The target is a DUF2769 domain-containing protein from Methanosarcina. Its site consists of helical segments and neighbouring loops, and the binder is a nanobody (VHH).

Target sequence: MGRDSSTKEKGSVTHGNKNITSEKCTDFTVPYVGENISRCKCPECPVQADSPCAQDKIKSSREAMEYMPAGDIPYPEYIPGVYCAKGKSQCKDLNFDRQCICDSCDVWKEYGLKDADPNNHFCQHGRAT

Starting nanobody: EVQLVESGGGVVQPGGSLRLSCAASGFLLRPSFNYWYRQAAGIERELIASINYDGIIRYVDSVKGRFTISRDNSENTMYLQMNSLRAEDTGLYYCAAITVDTTRPILNIYWGQGTLVTVSS

Structure prediction before any mutation:
């Protein structure tokens, strides 16, 4: 499960030396859709492995996620993943010192998130922008 | 205790009809995702019809036009009307619901035990 859409944004525009064009907010947007929910590696991520909060969601939702059709989209707080799309996890007991595995995730690769901000640990830092 | 109980299965000739029921207790069907699955011998369980919390209904192609899913919220019961039955419709029919725990935001799936439909000449 993650938070309701929490904010992570790059503001900026150019000229005047403090202005940067900020149209890039949508460059790394990951849609909250069933295909991305099903491909997400966060349920397997070491960052969540020792969290009772996250493991409870992962264990409880495993069969539901296996059988849920891609067109049926639950509210984000019930999904223990896709933080790159939806924002920070609501679980307060994640271990951010553990290895993040986003670089092995097909969603991360497809949406080019290595170049995003943040580019990993979305469960800690919020959605990709 | 959460429970789903299917009924209405039986033996029917090709071209015939059956109406399956799925009565829910311990939770409400309306705010959940509700499904009918079927399983023929030696085959994985397959989704055949769904009705979600906002009333949107979907069918797989092999049953479109022949099967109708519905939900009676006052009776907390879901139905599958099956018409023009064919031999390939033979199998165990399961209702399922994907619900949320109201005390924690946790996603659960619940299954009935299945009701057998046999279509034979």
């Amino acid at each position: 499960m993650g938070r309701d859409s929490s904010t992570k944004e790059k503001g900026s525009v150019t000229h005047g030396n403090k202005n940067i064009t900020s149209e890039k907010c949508t460059d790394f947007t990951v849609p909250y859709v069933g295909e991305n929910i099903s491909r997400c590696k966060c349920p397997e991520c070491p960052v969540q492995a020792d969290s009772p909060c996250a493991q409870d969601k992962i264990k409880s939702s495993r069969e539901a996620m296996e059988y849920m059709p891609a067109g049926d989209i639950p509210y984000p707080e019930y999904i223990p993943g896709v933080y790159c799309a939806k924002g920070k996890s609501q679980c307060k007991d994640l271990n951010f010192d553990r290895q993040c595995i986003c670089d092995s995730c097909d969603v991360w690769k497809e949406y080019g998130l290595k170049d995003a901000d943040p580019n990993n640990h979305f469960c800690q830092h919020g959605r990709a922008t | 205790e959460v429970q789903l109980v299917e009924s209405g299965g039986g033996v029917v000739q090709p071209g015939g009809s059956l109406r399956l029921s799925c009565a829910a207790s311990g939770f409400l069907l309306r705010p959940s995702f509700n499904y009918w699955y079927r399983q023929a011998a030696g085959i994985e369980r397959e989704l055949i019809a769904s009705i979600n919390y906002d009333g949107i209904i979907r069918y797989v192609d092999s049953v479109k036009g022949r099967f109708t899913i519905s939900r009676d919220n006052s009776e907390n019961t879901m139905y599958l009307q099956m018409n023009s039955l064919r031999a390939e419709d033979t199998g165990l029919y399961y209702c399922a619901a994907i619900t949320v725990d109201t005390t924690r935001p946790i996603l659960n799936i619940y299954w009935g035990q299945g009701t057998l439909v046999t279509v034979s000449s």

The site runs from the target's D56–Y67 helix, through a loop carrying M68, P69, D72, P74 and Y75, to Y78 and I79. Residues are numbered sequentially along each chain, without an antibody numbering scheme. All structures and binding effects here are computed predictions, with no experimental measurements behind them. Each mutant is made from the best design so far and compared with it.

## L107T

Problem: The binder's L107, in CDR3, lies against target S61, A64, P74 and Y78, and its backbone hydrogen-bonds to that of S61. What does threonine do here?

Solution: Predicted affinity is lower, so leucine stays. T107 still touches target S61 and Y78 and makes a backbone hydrogen bond to S60, but loses A64 and P74. The shorter, more polar side chain probably fills this largely nonpolar hollow less well.

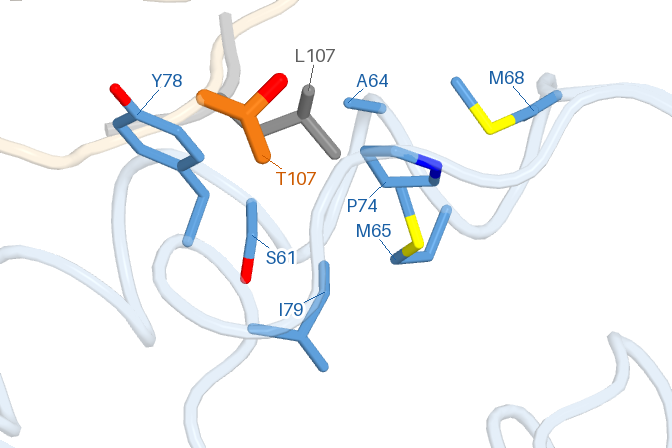
L107T near target S61, A64, P74 and Y78, with the old side chain gray, the new one orange and target residues blue. Only one of the repeated predictions is pictured each time, with dashes for its possible hydrogen bonds; the text goes by what most predictions agree on, which may be fewer bonds.

## F33Q

Problem: In CDR1, the binder's F33 rests on target M68, D72 and P74. How does glutamine compare?

Solution: The mutant has much lower predicted affinity and is dropped. The model cannot place it reliably on the target, so its contacts are unknown. A flexible, polar amide is likely a poor substitute for a ring lying against methionine and proline.

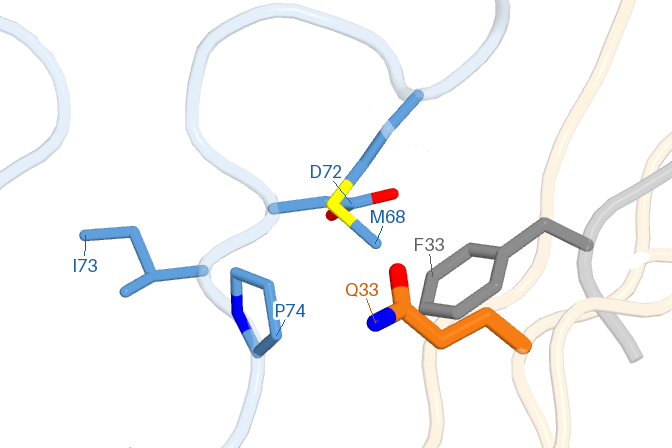
F33Q with target M68, D72, I73 and P74.

## L107K

Problem: What happens when lysine replaces the binder's L107, amid target S61, A64, P74 and Y78?

Solution: Predicted affinity is far lower, and leucine is retained. No dependable bound arrangement emerges. A plausible cause is the cost of burying a charge among uncharged residues.

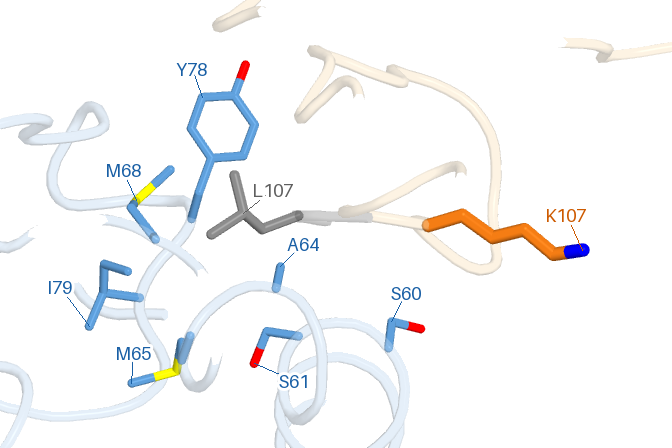
L107K laid onto the earlier design's pose, near target S61, A64, M68 and Y78.

## I109L

Problem: The binder's I109, in CDR3, meets E63, A64 and Y67 on the target helix. What follows from changing it to leucine?

Solution: Predicted affinity is higher, and this mutant becomes the best design so far. L109 touches only target Y67 in this model, so the contacts do not explain the gain. Leucine is the same size but branches farther from the backbone, which may fit more comfortably.

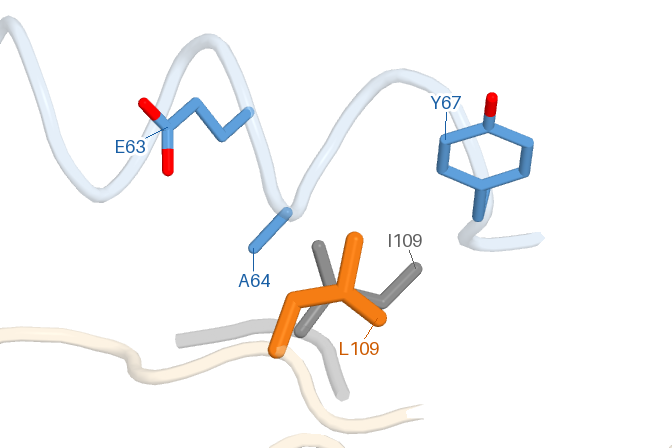
I109L beside target E63, A64 and Y67.

## L109W

Problem: The binder's L109 now leans on target Y67. How does tryptophan fare beside that ring?

Solution: It gives much lower predicted affinity, and L109 remains. W109 reaches target A64 and M68 as well as Y67, but wider contact need not mean a better fit. The bulky indole may crowd the helix.

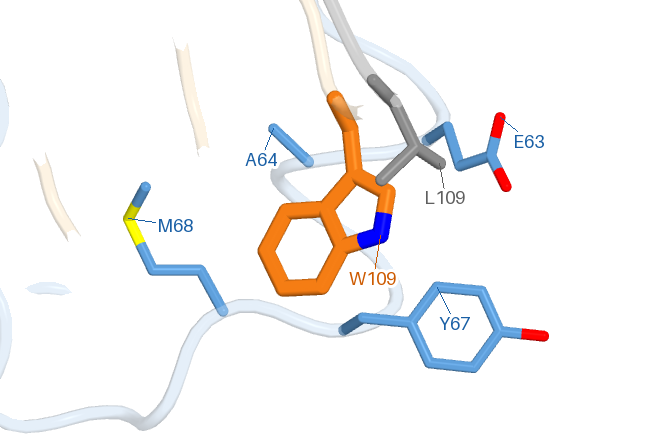
L109W with target E63, A64, Y67 and M68.

## Y35D

Problem: Y35, in the binder's CDR1, sits against target P69 and D72 and hydrogen-bonds to D72. What is the effect of aspartate?

Solution: Predicted affinity is far lower, so tyrosine stays. D35 only grazes target Y67 and P69. Binder N52 picks up contact and a hydrogen bond with target D72, while binder P105 loses its backbone hydrogen bond to target K57. The likely costs are the missing ring and a negative charge near the acidic D72.

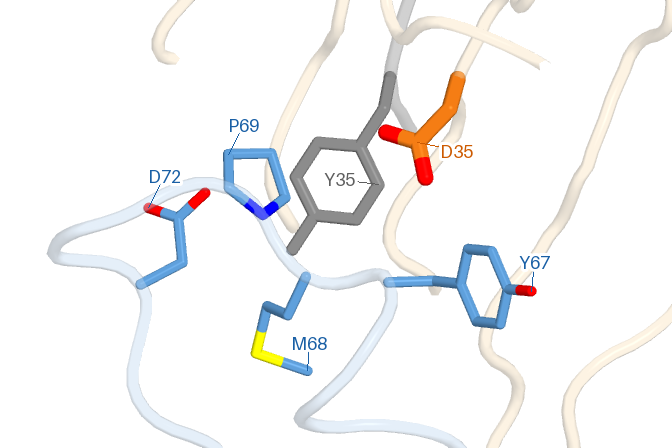
Y35D with target Y67, M68, P69 and D72.

## N52L

Problem: In the best design so far, N52 of CDR2 only brushes target D72. What does leucine change?

Solution: Predicted affinity comes out lower, and the mutation is left behind. L52 makes fuller contact with target D72, but a hydrocarbon may shield that carboxylate from water while offering no hydrogen bond in return.

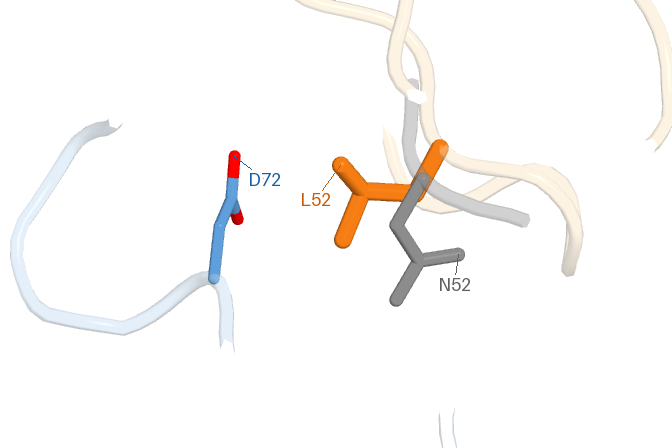
N52L next to target D72.

## L109Y

Problem: The binder's L109 contacts target Y67. What if it becomes a tyrosine itself?

Solution: The result is much lower predicted affinity, and leucine keeps its place. The modelled complex is too uncertain to assign contacts. As with tryptophan, a large rigid ring may be hard to accommodate.

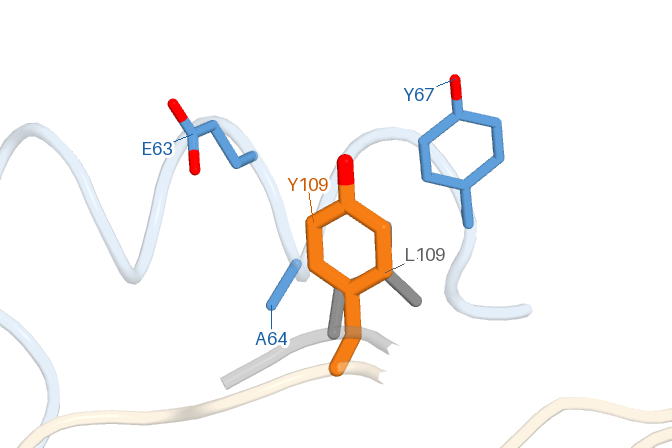
L109Y beside target E63, A64 and Y67.

## R58K

Problem: R58, in the binder's CDR2, touches target G71 and forms a salt bridge with D72. How does lysine, also positive, compare?

Solution: Predicted affinity is essentially unchanged, and R58 is retained. K58 trades the salt bridge for a hydrogen bond to the backbone of target A70, and binder F33 gains contact with target I73. Either these changes balance or the salt bridge contributes little.

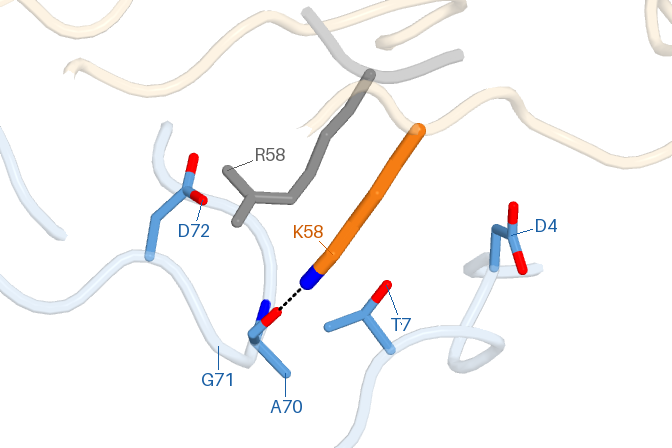
R58K with target A70, G71 and D72.

## Y53L

Problem: The binder's Y53, also in CDR2, lies against target Y75. What comes of putting leucine there?

Solution: This mutant has higher predicted affinity, and Y53L is carried forward with I109L. L53 meets the same target Y75, so the contacts offer no clear explanation. A smaller nonpolar side chain may simply settle against that ring more easily.

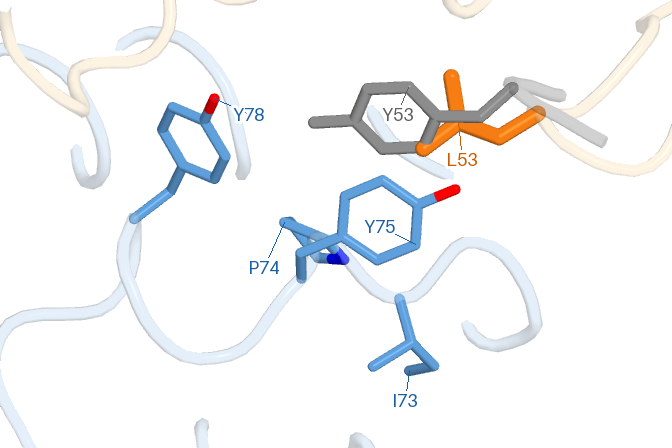
Y53L near target I73, P74, Y75 and Y78.

## F33V

Problem: The binder's F33 covers target M68, D72 and P74. How does valine, another nonpolar residue, behave in its place?

Solution: Predicted affinity is far lower, and F33 stays. No trustworthy placement on the target is found. Taken with the glutamine mutant, this suggests that the position depends on the ring's size and flat face, beyond nonpolar character alone.

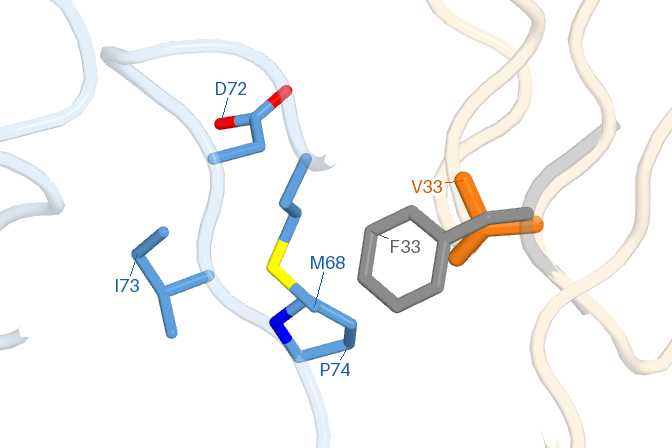
F33V with target M68, D72, I73 and P74.

## L109Y with L53 present

Problem: In the design carrying Y53L, the binder's L109 touches target E63, A64 and Y67. What does tyrosine do in this setting?

Solution: Once again predicted affinity is much lower, and the mutant is discarded. Y109 contacts target A64 and Y67, while binder Y35 loses touch with target M68. The extra bulk may disturb the fit nearby.

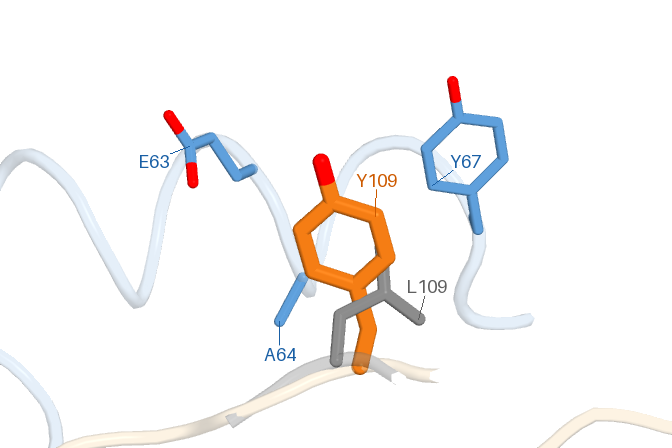
L109Y in the L53 design, with target E63, A64 and Y67.

## L109D

Problem: What happens if the binder's L109, against target E63, A64 and Y67, becomes aspartate?

Solution: Predicted affinity is lower, so L109 is kept. D109 still meets target A64, but loses Y67 and brings its negative charge close to E63. Repulsion and lost nonpolar contact probably both contribute.

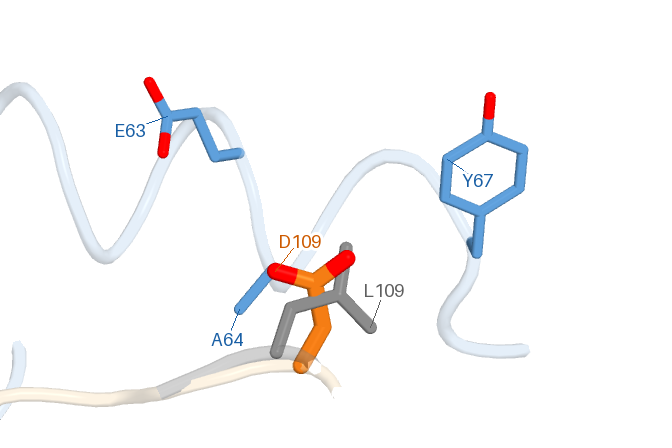
L109D beside target E63, A64 and Y67.

## L107F

Problem: The binder's L107 nestles among target S61, A64, P74 and Y78. How does phenylalanine fare there?

Solution: Lower predicted affinity leaves leucine in place. F107 keeps those partners, adds target S60, M68 and I79, and makes a backbone hydrogen bond to S60. Binder R58 gains target G71, but binder F33 loses target P74 and binder L109 loses target A64. The ring seems to make room for itself at its neighbours' expense.

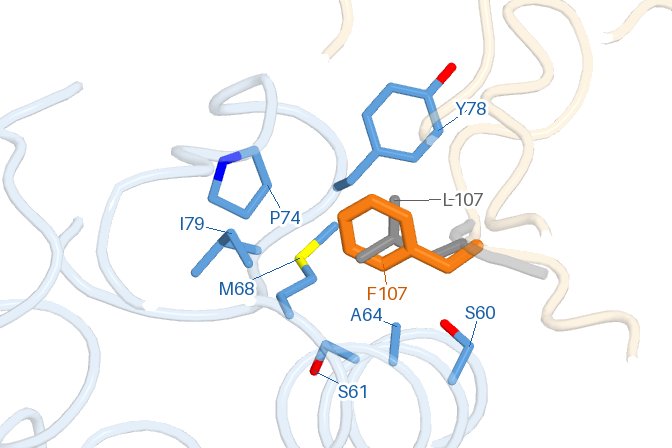
L107F among target S60, S61, A64, M68, P74, Y78 and I79.

## V100H

Problem: V100, in the binder's CDR3, rests on target Y78. What is the effect of histidine?

Solution: Predicted affinity is much higher, making this the best design so far. H100 touches both target Y75 and Y78 and hydrogen-bonds to the backbone of Y75. Nearby, binder P105 now lies against target K57 but loses its backbone hydrogen bond there and its contact with E77, and binder I106 moves from target K57 to S60. The gain probably comes from a ring that can meet both tyrosines while also bonding to the backbone.

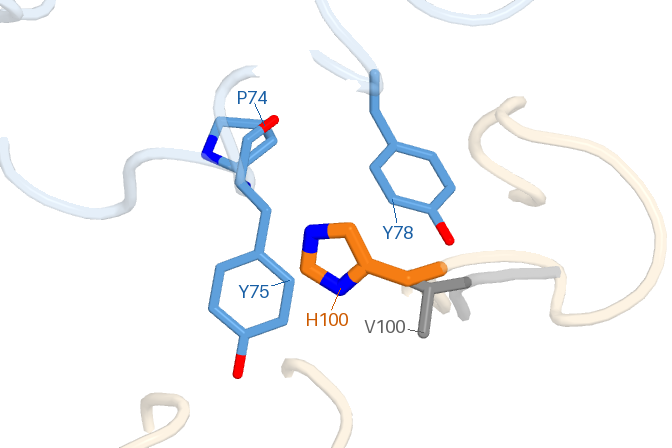
V100H with target P74, Y75 and Y78.

## I98T

Problem: The binder's I98, in CDR3, contacts target A64 and M68. What does threonine, branched in the same way, do here?

Solution: It yields far lower predicted affinity, and isoleucine stays. T98 has no consistent contact with the target, and the nanobody shifts position. Binder H100 loses its hydrogen bond to target Y75 and its contact with Y78, and the salt bridge from binder R104 to target D56 disappears. I98 appears to be a nonpolar anchor that helps position the rest of CDR3.

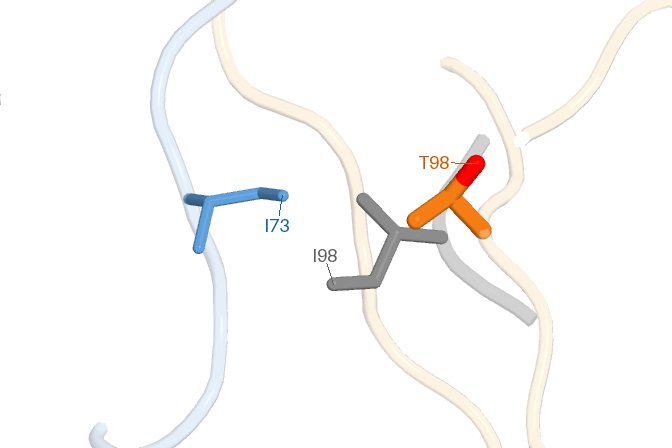
I98T near target I73, with the old binder laid onto the new pose.

## L107A

Problem: The binder's L107 touches target S61, A64, P74 and Y78, with a backbone hydrogen bond to S60. What follows from a change to alanine?

Solution: Predicted affinity is much lower, and the mutation is not kept. A107 preserves the hydrogen bond but otherwise touches only target Y78. Binder F33 gains target I73, binder I106 takes over from P105 against target K57, and binder L109 loses target A64. A methyl group likely leaves the hollow underfilled.

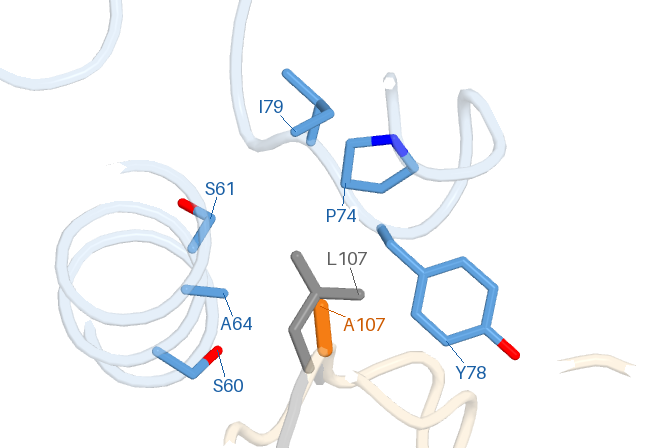
L107A with target S60, S61, A64, P74 and Y78.

## What the predictions favor

The best design overall carries I109L, Y53L and V100H. Its predicted affinity is much higher than that of the starting nanobody, and its interface is modelled with confidence.

Final nanobody: EVQLVESGGGVVQPGGSLRLSCAASGFLLRPSFNYWYRQAAGIERELIASINLDGIIRYVDSVKGRFTISRDNSENTMYLQMNSLRAEDTGLYYCAAITHDTTRPILNLYWGQGTLVTVSS

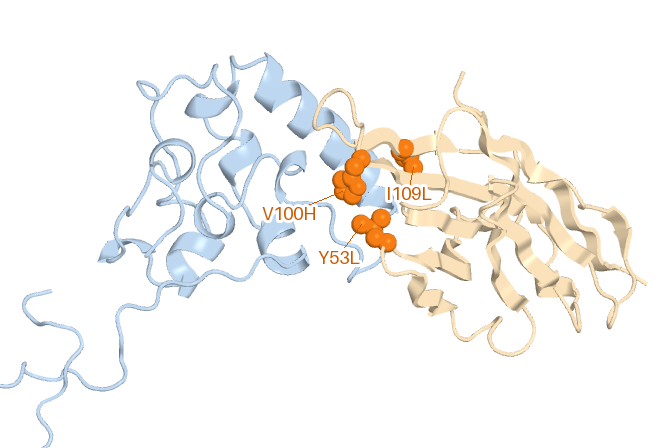
The whole final complex, with the target pale blue, the binder pale orange and the side chains that differ from the start as orange spheres.

The predictions favor a nonpolar core of closely fitted side chains. Binder F33 supplies a ring over target M68 and P74, and binder I98 supplies a branched hydrocarbon against target A64 and M68. Leucine is the best residue tried at binder position 107, between target A64, P74 and Y78, and at position 109, beside target Y67.

Around that core, the favored binder residues are tyrosine at 35, hydrogen-bonded to target D72, leucine at 53 against target Y75, and histidine at 100, reaching target Y75 and Y78. Binder position 58 accepts arginine or lysine about equally. Binder Y37 and W111 on target Y67, and binder R104 paired with target D56, also belong to the modelled interface, though no mutant tests them.

The binder changes to avoid, by these predictions, are smaller side chains at 33, 35, 98 and 107, aromatic rings at 107 and 109, lysine at 107, aspartate at 35 or 109 near the target's acidic residues, and leucine at 52 against target D72. On this surface, matching size and chemistry appears to matter more than touching additional residues.